Side-chain substitutions in a minibinder against peptidyl-tRNA hydrolase

The binder covers a surface of peptidyl-tRNA hydrolase built around one helix, with neighbouring strands and loops on either side. Small and nonpolar residues make up the middle of this patch, while lysines, glutamines and a histidine lie around it. The 92-residue minibinder meets it with its first helix, the face of a sheet and nearby loops.

Target sequence: MYEQAIVIRNDLKMGKGKMAAQACHASIQAFLHAQKISSSAVSGWMNEGQKKVVLKVNSEKELLEIFKNVNIEGLPCSLIRDAGRTQIEPGSLTAVGIGPEKEEKISKVKKDLKLL

Starting binder sequence: GVSEEELEKSEKSLREFVDAVEKAGGEKIKFIAVLSKEGELLARSTSGDVESPEVKEKLKEFAKLEDDKDEETESGIFFVYNKEANKIVVVN

Predicted complex (target, then binder):
Amino acid sequence: MYEQAIVIRNDLKMGKGKMAAQACHASIQAFLHAQKISSSAVSGWMNEGQKKVVLKVNSEKELLEIFKNVNIEGLPCSLIRDAGRTQIEPGSLTAVGIGPEKEEKISKVKKDLKLL
Amino acid sequence: GVSEEELEKSEKSLREFVDAVEKAGGEKIKFIAVLSKEGELLARSTSGDVESPEVKEKLKEFAKLEDDKDEETESGIFFVYNKEANKIVVVN
């Protein structure tokens, strides 16, 4: 079973539109990374319906710790920075994408994070 | 392009994504759509029409972008372009 995890900065209090857009970009960029380094996982995930799990953290520090751990594990990933001038401080780190990859590998890095 | 079968699979996955965001924000999302810079619909959260005249006009502007940008229109529609992915995300 394959999945992609998307981790969102809930503390930023983004409106629904910005939050959804940032999460989508995290998903897309992690997917593009996965195409380069884990093509069989991408194929499996695509065939199974592209399961996504959306999780939250409450600080930049927590977000960066997740991103660091994902890189240590060698998983496909992305780190998203807000480019606009809407709602939050420009340049804020907003989201991390993880995978797609086998659920067992994703579980190692997402373990105690709460659902959004 | 993307087949109708692929769009239907993305529809379910994006609908689950929408549900998660709605729970967090308490506000409803009509749709999420992902398009190529050329305007090809790549994924959607609903089978309904996601390309109103307002959306189509803004997509023409976003097709010219060479760097990251996000924008919320006066009607509350978000457009985000990410250069690395070279895709446009629309949220209403």

All structures and changes in binding described here come from computation, not experiment. Each mutant is made from and compared with the baseline, the best design so far, and substitutions are always in the binder.

1. Asp68→Lys with Val91→Leu lowers predicted affinity. In the baseline, loop residue Asp68 touches target Ala83, and Val91 in the sheet rests on target Gly17, Ala20 and Ala21. The mutant has no reliable pose, so it is only an inference that leucine crowds this close fit or that the added lysine is unwelcome.

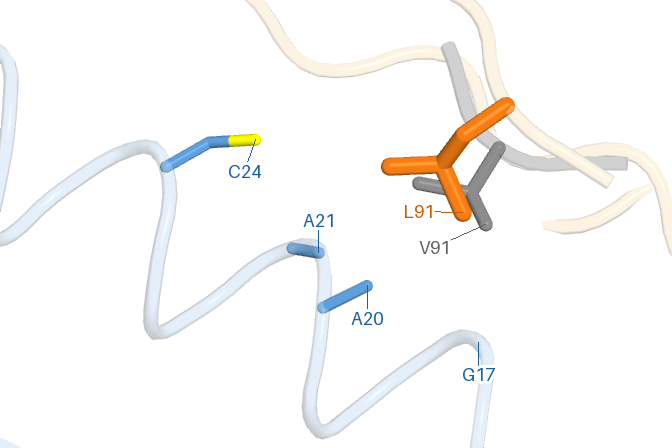
Val91→Leu near target Gly17, Ala20 and Ala21, with the old side chain gray, the new one orange and target residues blue. Dashes in these pictures mark polar contacts in a single prediction; the text counts only contacts that most of the models share.

2. Asp70→Glu with Asn82→Asp leaves computed binding about level. The longer Glu70 keeps the salt bridge to target Lys18 and hydrogen bonds to target Gln22 and Thr86 instead of the Gly84 backbone. Binder Asp82 keeps the hydrogen bond to target Gln29 and adds one to His25. The sheet loses some packing on target Ala21 and His25, perhaps offsetting these gains, and the baseline stays.

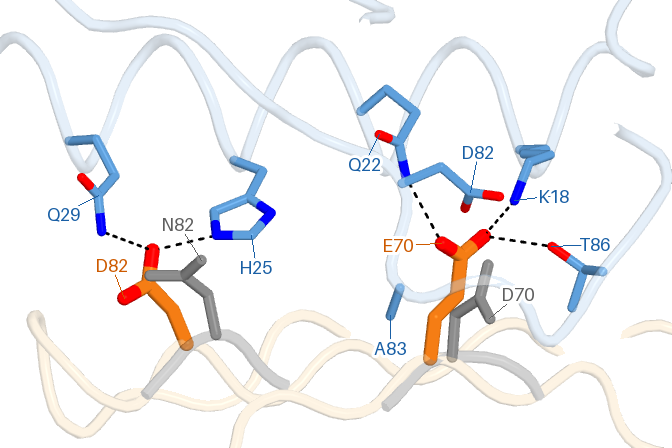
Asp70→Glu and Asn82→Asp with target Lys18, Gln22, His25, Gln29 and Thr86.

3. The mutant carrying Lys28→Leu, Phe78→Lys and Asn82→Glu is far inferior by the score. Lys28 only grazes the target, whereas Phe78 covers target Gly17 and Lys18, and Asn82 hydrogen bonds to target Gln29. No dependable complex emerges, but trading an aromatic ring for a positive charge beside a target lysine is a plausible cost.

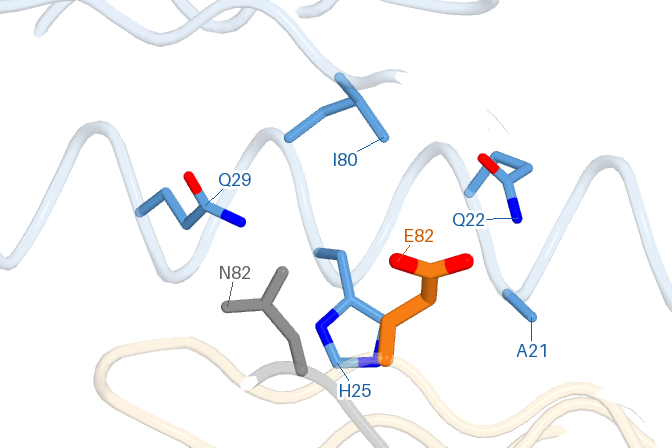
Asn82→Glu overlaid on the baseline pose, near target His25 and Gln29.

4. With Lys9→Trp and Val89→Leu, computed binding goes down. Lys9, on the first helix, skims target Met46, Asn47 and Gly49, while Val89 fits against target Ala21, Cys24 and His25. Both substitutions add bulk that may not fit, though the mutant's placement is too uncertain to tell.

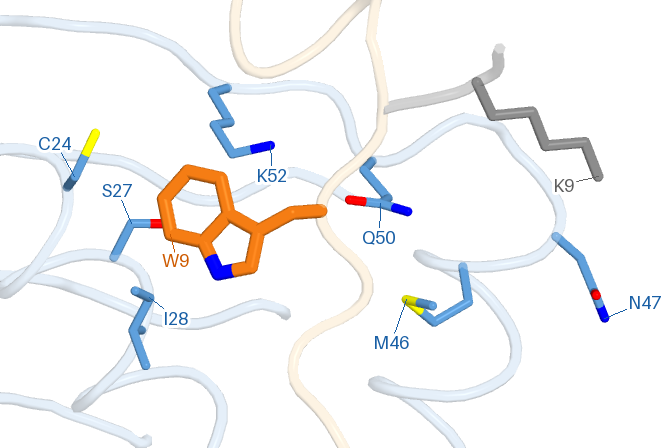
Lys9→Trp overlaid on the baseline pose, near target Met46, Asn47 and Gln50.

5. Glu16→Tyr raises predicted affinity greatly. The glutamate, on the first helix, has no lasting contact, but the tyrosine lies against target Lys51 and Lys52. Nearby, binder Ser13 rearranges its hydrogen bonds and Phe17 reaches target Ser27. Lysine has a long hydrocarbon stem, which probably offers a ring more here than its charge offers an acid. This mutant becomes the baseline.

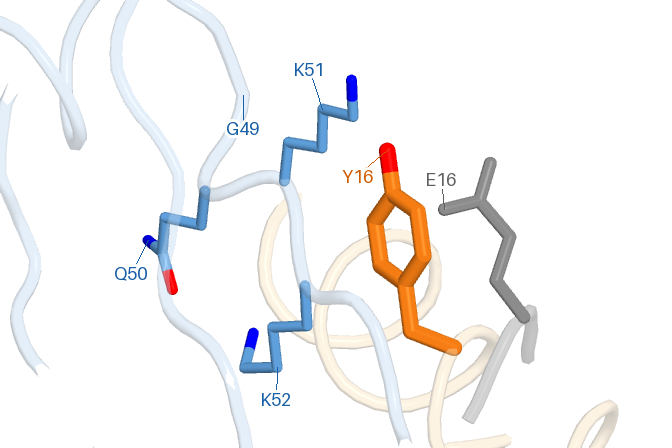
Glu16→Tyr with target Gln50, Lys51 and Lys52.

6. Together, Phe17→His, Glu27→Lys and Asp70→Met are predicted to be very harmful. Phe17 fills a largely nonpolar site that includes target Ile6, Ala23, Cys24 and Val54, while Glu27 touches target Lys16 and Asp70 pairs with target Lys18. The mutant cannot be placed with confidence. Burying a polar ring and removing acids near lysines could both contribute.

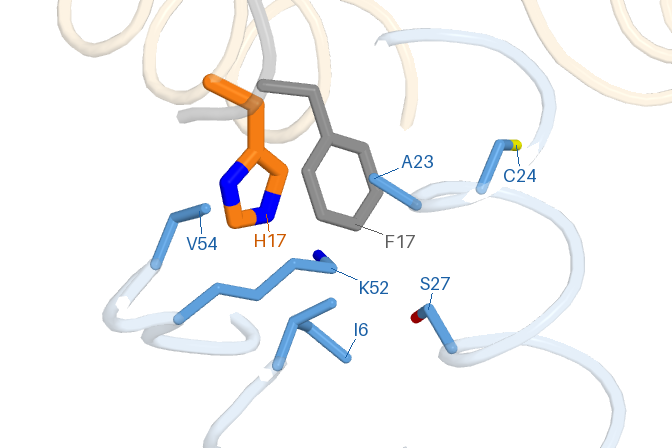
Phe17→His overlaid on the baseline pose, among target Ile6, Ala23, Cys24 and Val54.

7. Asp68→Tyr plus Asp70→His is expected to give a much weaker binder. Both aspartates face the target loop running from Ala83 to Thr86, where Asp70 makes hydrogen bonds in addition to its salt bridge with target Lys18. Rings may suit this area poorly, or the lost charge may matter, but there is no trustworthy pose to decide between them.

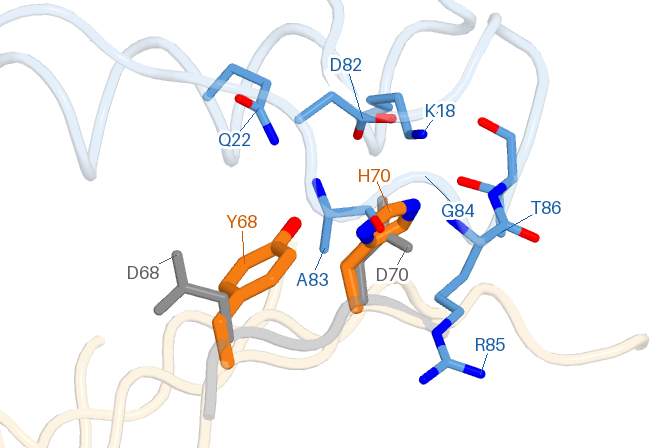
Asp68→Tyr and Asp70→His overlaid on the baseline pose, near target Lys18, Ala83 and Arg85.

8. Predicted affinity falls steeply with Val34→Asp, Asp70→Leu and Glu84→Arg. In the baseline, Val34 in the sheet touches target Ile28, and Glu84 in a loop touches target Gln29. The new contacts are unresolved, but an acid facing isoleucine would shed water without gaining a partner, and Leu70 cannot form a salt bridge.

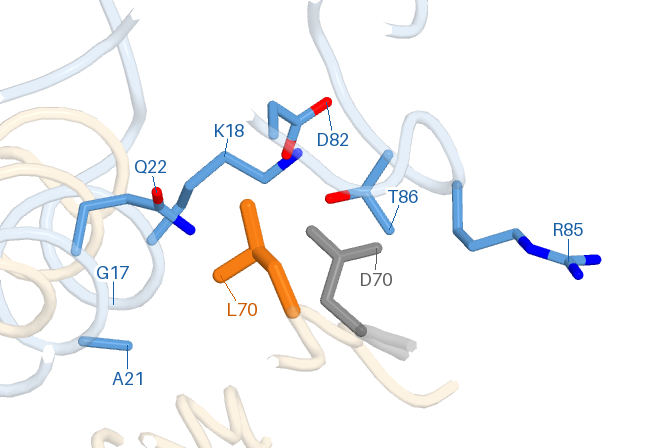
Asp70→Leu overlaid on the baseline pose, near target Lys18, Arg85 and Thr86.

9. Asp70→Glu with Val89→Thr is inferior by the score. Glu70 still pairs with target Lys18. Thr89 keeps target Cys24 but loses Ala21 and His25, and the backbone hydrogen bond between binder Val80 and target His25 disappears. Since Glu70 appears in the neutral second mutant, suspicion falls on the threonine hydroxyl in a nonpolar contact, although it is not tested alone.

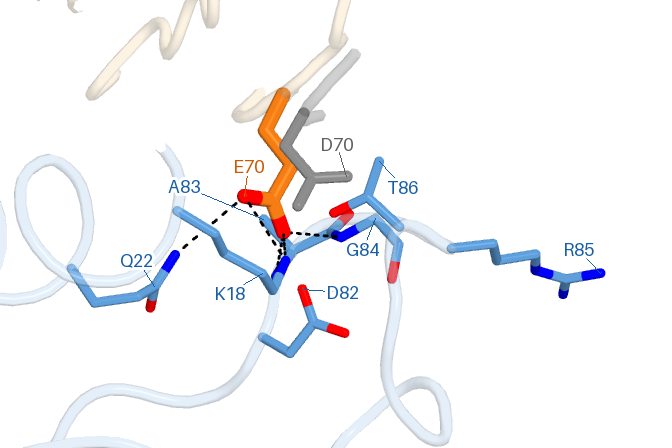
Asp70→Glu with target Lys18, Gln22, Ala83 and Gly84.

10. Leu14→His and Val80→Thr send computed binding sharply down. Leu14, on the first helix, just brushes target Cys24, and Val80 sits against target Ala21 and His25. Both changes make a hydrophobic position more polar, which might disturb the interface or the binder's own packing. No convincing pose is available to show which.

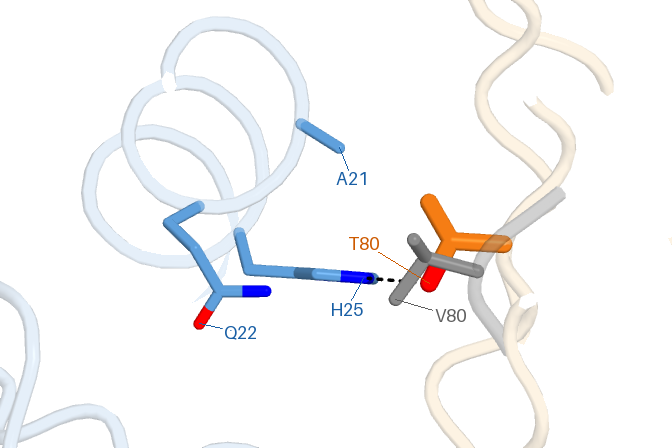
Val80→Thr with target Ala21, Gln22 and His25.

11. Glu27→His alone is predicted to be very harmful. This loop position rests against target Lys16 before and after, so the contacts do not explain the result. One possibility is that the negative charge helps near the lysine even without a salt bridge.

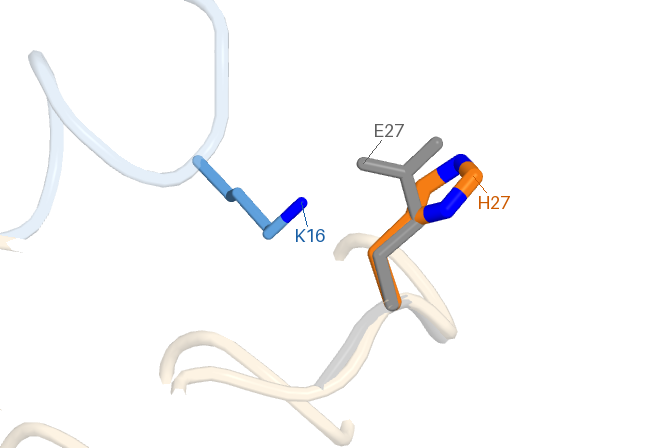
Glu27→His beside target Lys16.

12. After Tyr16→Gln, predicted affinity falls a long way. Glutamine still touches target Lys52 and hydrogen bonds to its backbone, but the contact with target Lys51 goes, and binder Ser13 returns to its earlier hydrogen bonding. As with glutamate here, a flexible polar side chain seems a poor replacement for the broad face of a ring.

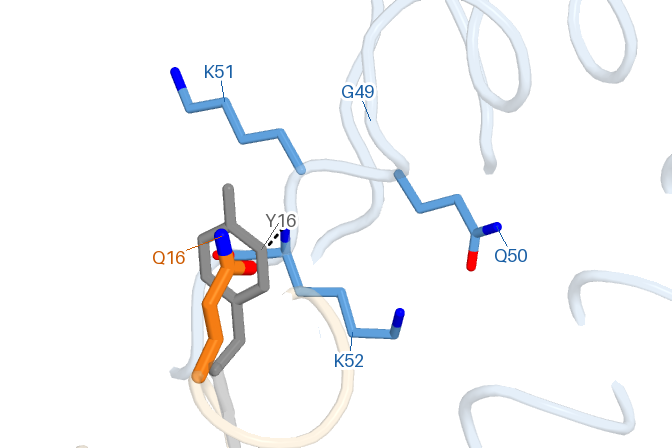
Tyr16→Gln with target Gln50, Lys51 and Lys52.

13. The Tyr81→Ile mutant is expected to be a much weaker binder. Tyr81, in the sheet, hardly reaches target His25. Isoleucine touches target Ala21, and the whole binder shifts. New contacts form, including a salt bridge from binder Asp67 to target Arg85, but Phe17 parts from target Ile6. The tyrosine may support the binder's shape, so a residue with little direct contact is not necessarily free to change.

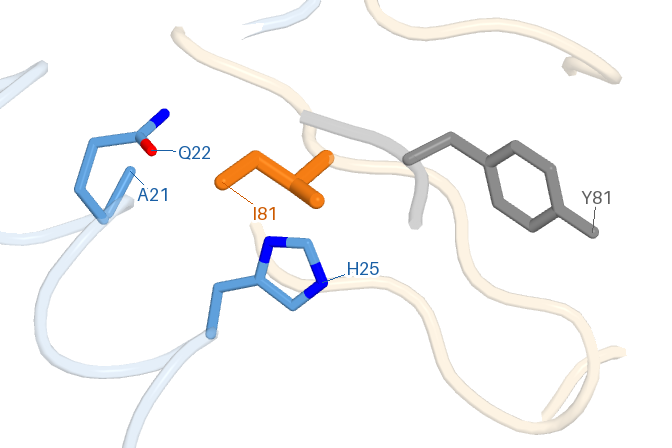
Tyr81→Ile with target Ala21, Gln22 and His25.

14. Phe17→Ile with Asn82→Asp is superior by the score. Ile17 keeps target Ile6, Ala23, Cys24 and Lys52, giving up Ser27 and Val54 and adding Ala20. Binder Asp82 hydrogen bonds to target His25 as well as Gln29, while Asp70 loses its salt bridge and bonds to target Gln22 and Ala83. A branched side chain may fit the nonpolar site well, but neither substitution is isolated. Both enter the baseline.

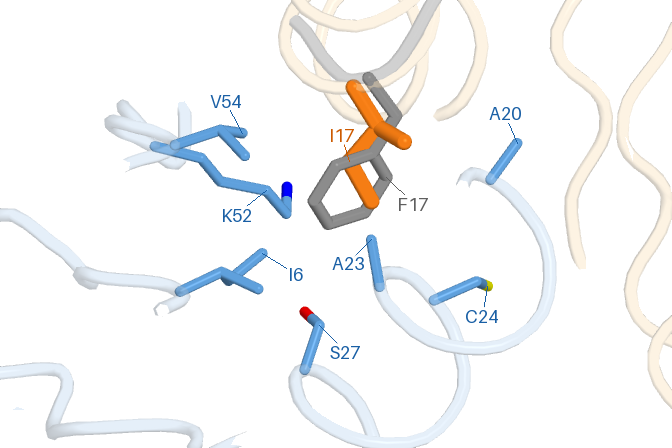
Phe17→Ile among target Ile6, Ala20, Ala23, Cys24 and Lys52.

15. Gly25→His with Asp70→Val is predicted to be harmless but no help. At the end of the binder's first helix, the histidine reaches target Gly15, Lys16 and Met19 and hydrogen bonds to the backbone of target Met14. Val70 still touches target Ala83 but loses the aspartate's hydrogen bonds. Gain and loss may cancel, and neither substitution is kept.

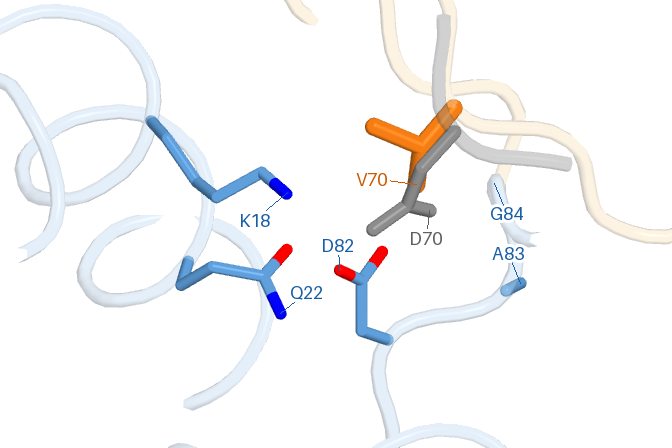
Asp70→Val with target Lys18, Gln22 and Ala83.

16. Predicted affinity hardly moves with Lys69→Trp, Asp82→His and Glu84→Ile. Trp69 gains contact with target Arg85, and His82 keeps the hydrogen bond to target Gln29 but not to His25. Ile84 touches target Gln29, giving up the glutamate's contact with target Leu32 and salt bridge to Lys36. These exchanges at the rim appear to balance, and the baseline is unchanged.

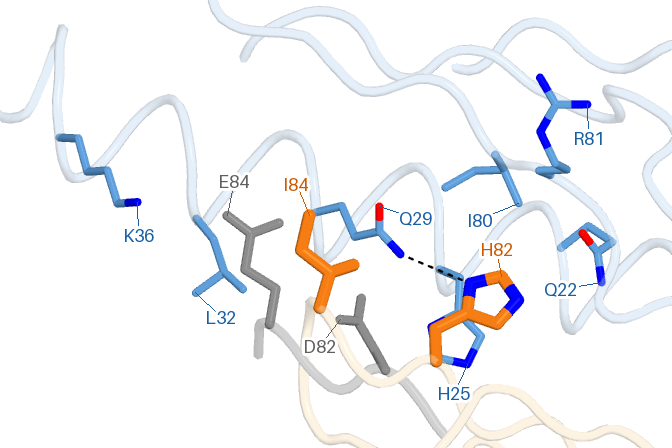
Asp82→His and Glu84→Ile with target His25, Gln29, Leu32 and Lys36.

17. With Gly25→Thr, Val80→Ser and Lys87→Thr, computed binding goes up. Where glycine offers almost nothing, Thr25 meets target Met19, as binder Ala24 now does too. Ser80 replaces valine's packing on target His25 with a hydrogen bond, and Thr87 lightly brushes target His25 and Ile28, where the lysine has no stable contact. Better coverage of the methionine and a polar partner for the histidine may both help, though their shares are unknown. All three substitutions are kept.

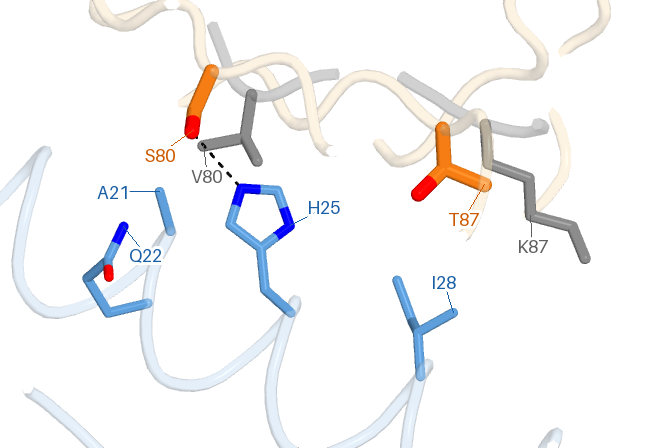
Val80→Ser and Lys87→Thr with target Ala21, His25 and Ile28.

The best design overall is mutant 17, which carries Glu16→Tyr, Phe17→Ile, Gly25→Thr, Val80→Ser, Asn82→Asp and Lys87→Thr. Its predicted affinity is far above that of the start, and its interface is modelled with confidence.

Final binder sequence: GVSEEELEKSEKSLRYIVDAVEKATGEKIKFIAVLSKEGELLARSTSGDVESPEVKEKLKEFAKLEDDKDEETESGIFFSYDKEANTIVVVN

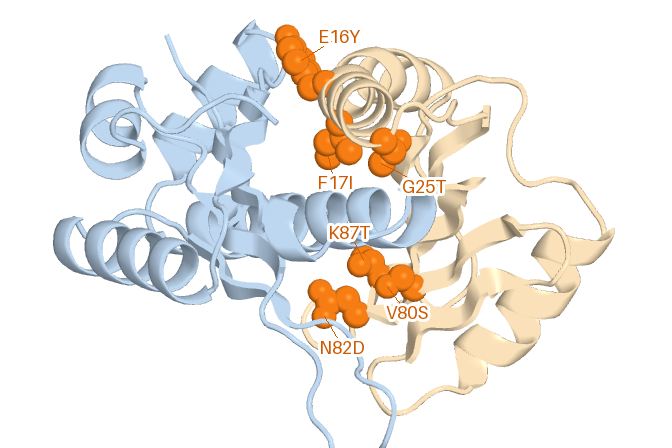
The final complex, with the target pale blue, the binder pale orange and side chains that differ from the start as orange spheres.

On the binder's first helix, the predictions favor an aromatic ring at position 16 against target Lys51 and Lys52, the preference best supported by single substitutions. Beside it they favor a hydrophobic residue at 17 for the site around target Ile6, Ala23 and Cys24. Threonine at 25, covering target Met19, belongs to a favorable combination.

Across the sheet, the favored designs keep valines at 34, 89 and 91 and phenylalanine at 78 against the target helix. The best places small hydrogen-bonding side chains at 80 and 82 to meet target His25 and Gln29. Binder Asp70 can pair with target Lys18, though glutamate and valine each appear there in a neutral mutant. These preferences come from combined substitutions and are less certain.

The predictions argue most directly against replacing binder Tyr16 with a flexible polar residue, Glu27 with histidine or Tyr81 with isoleucine. More tentatively, they discourage extra bulk at 89 and 91, and polar or charged side chains at 17, 34, 78 and 89.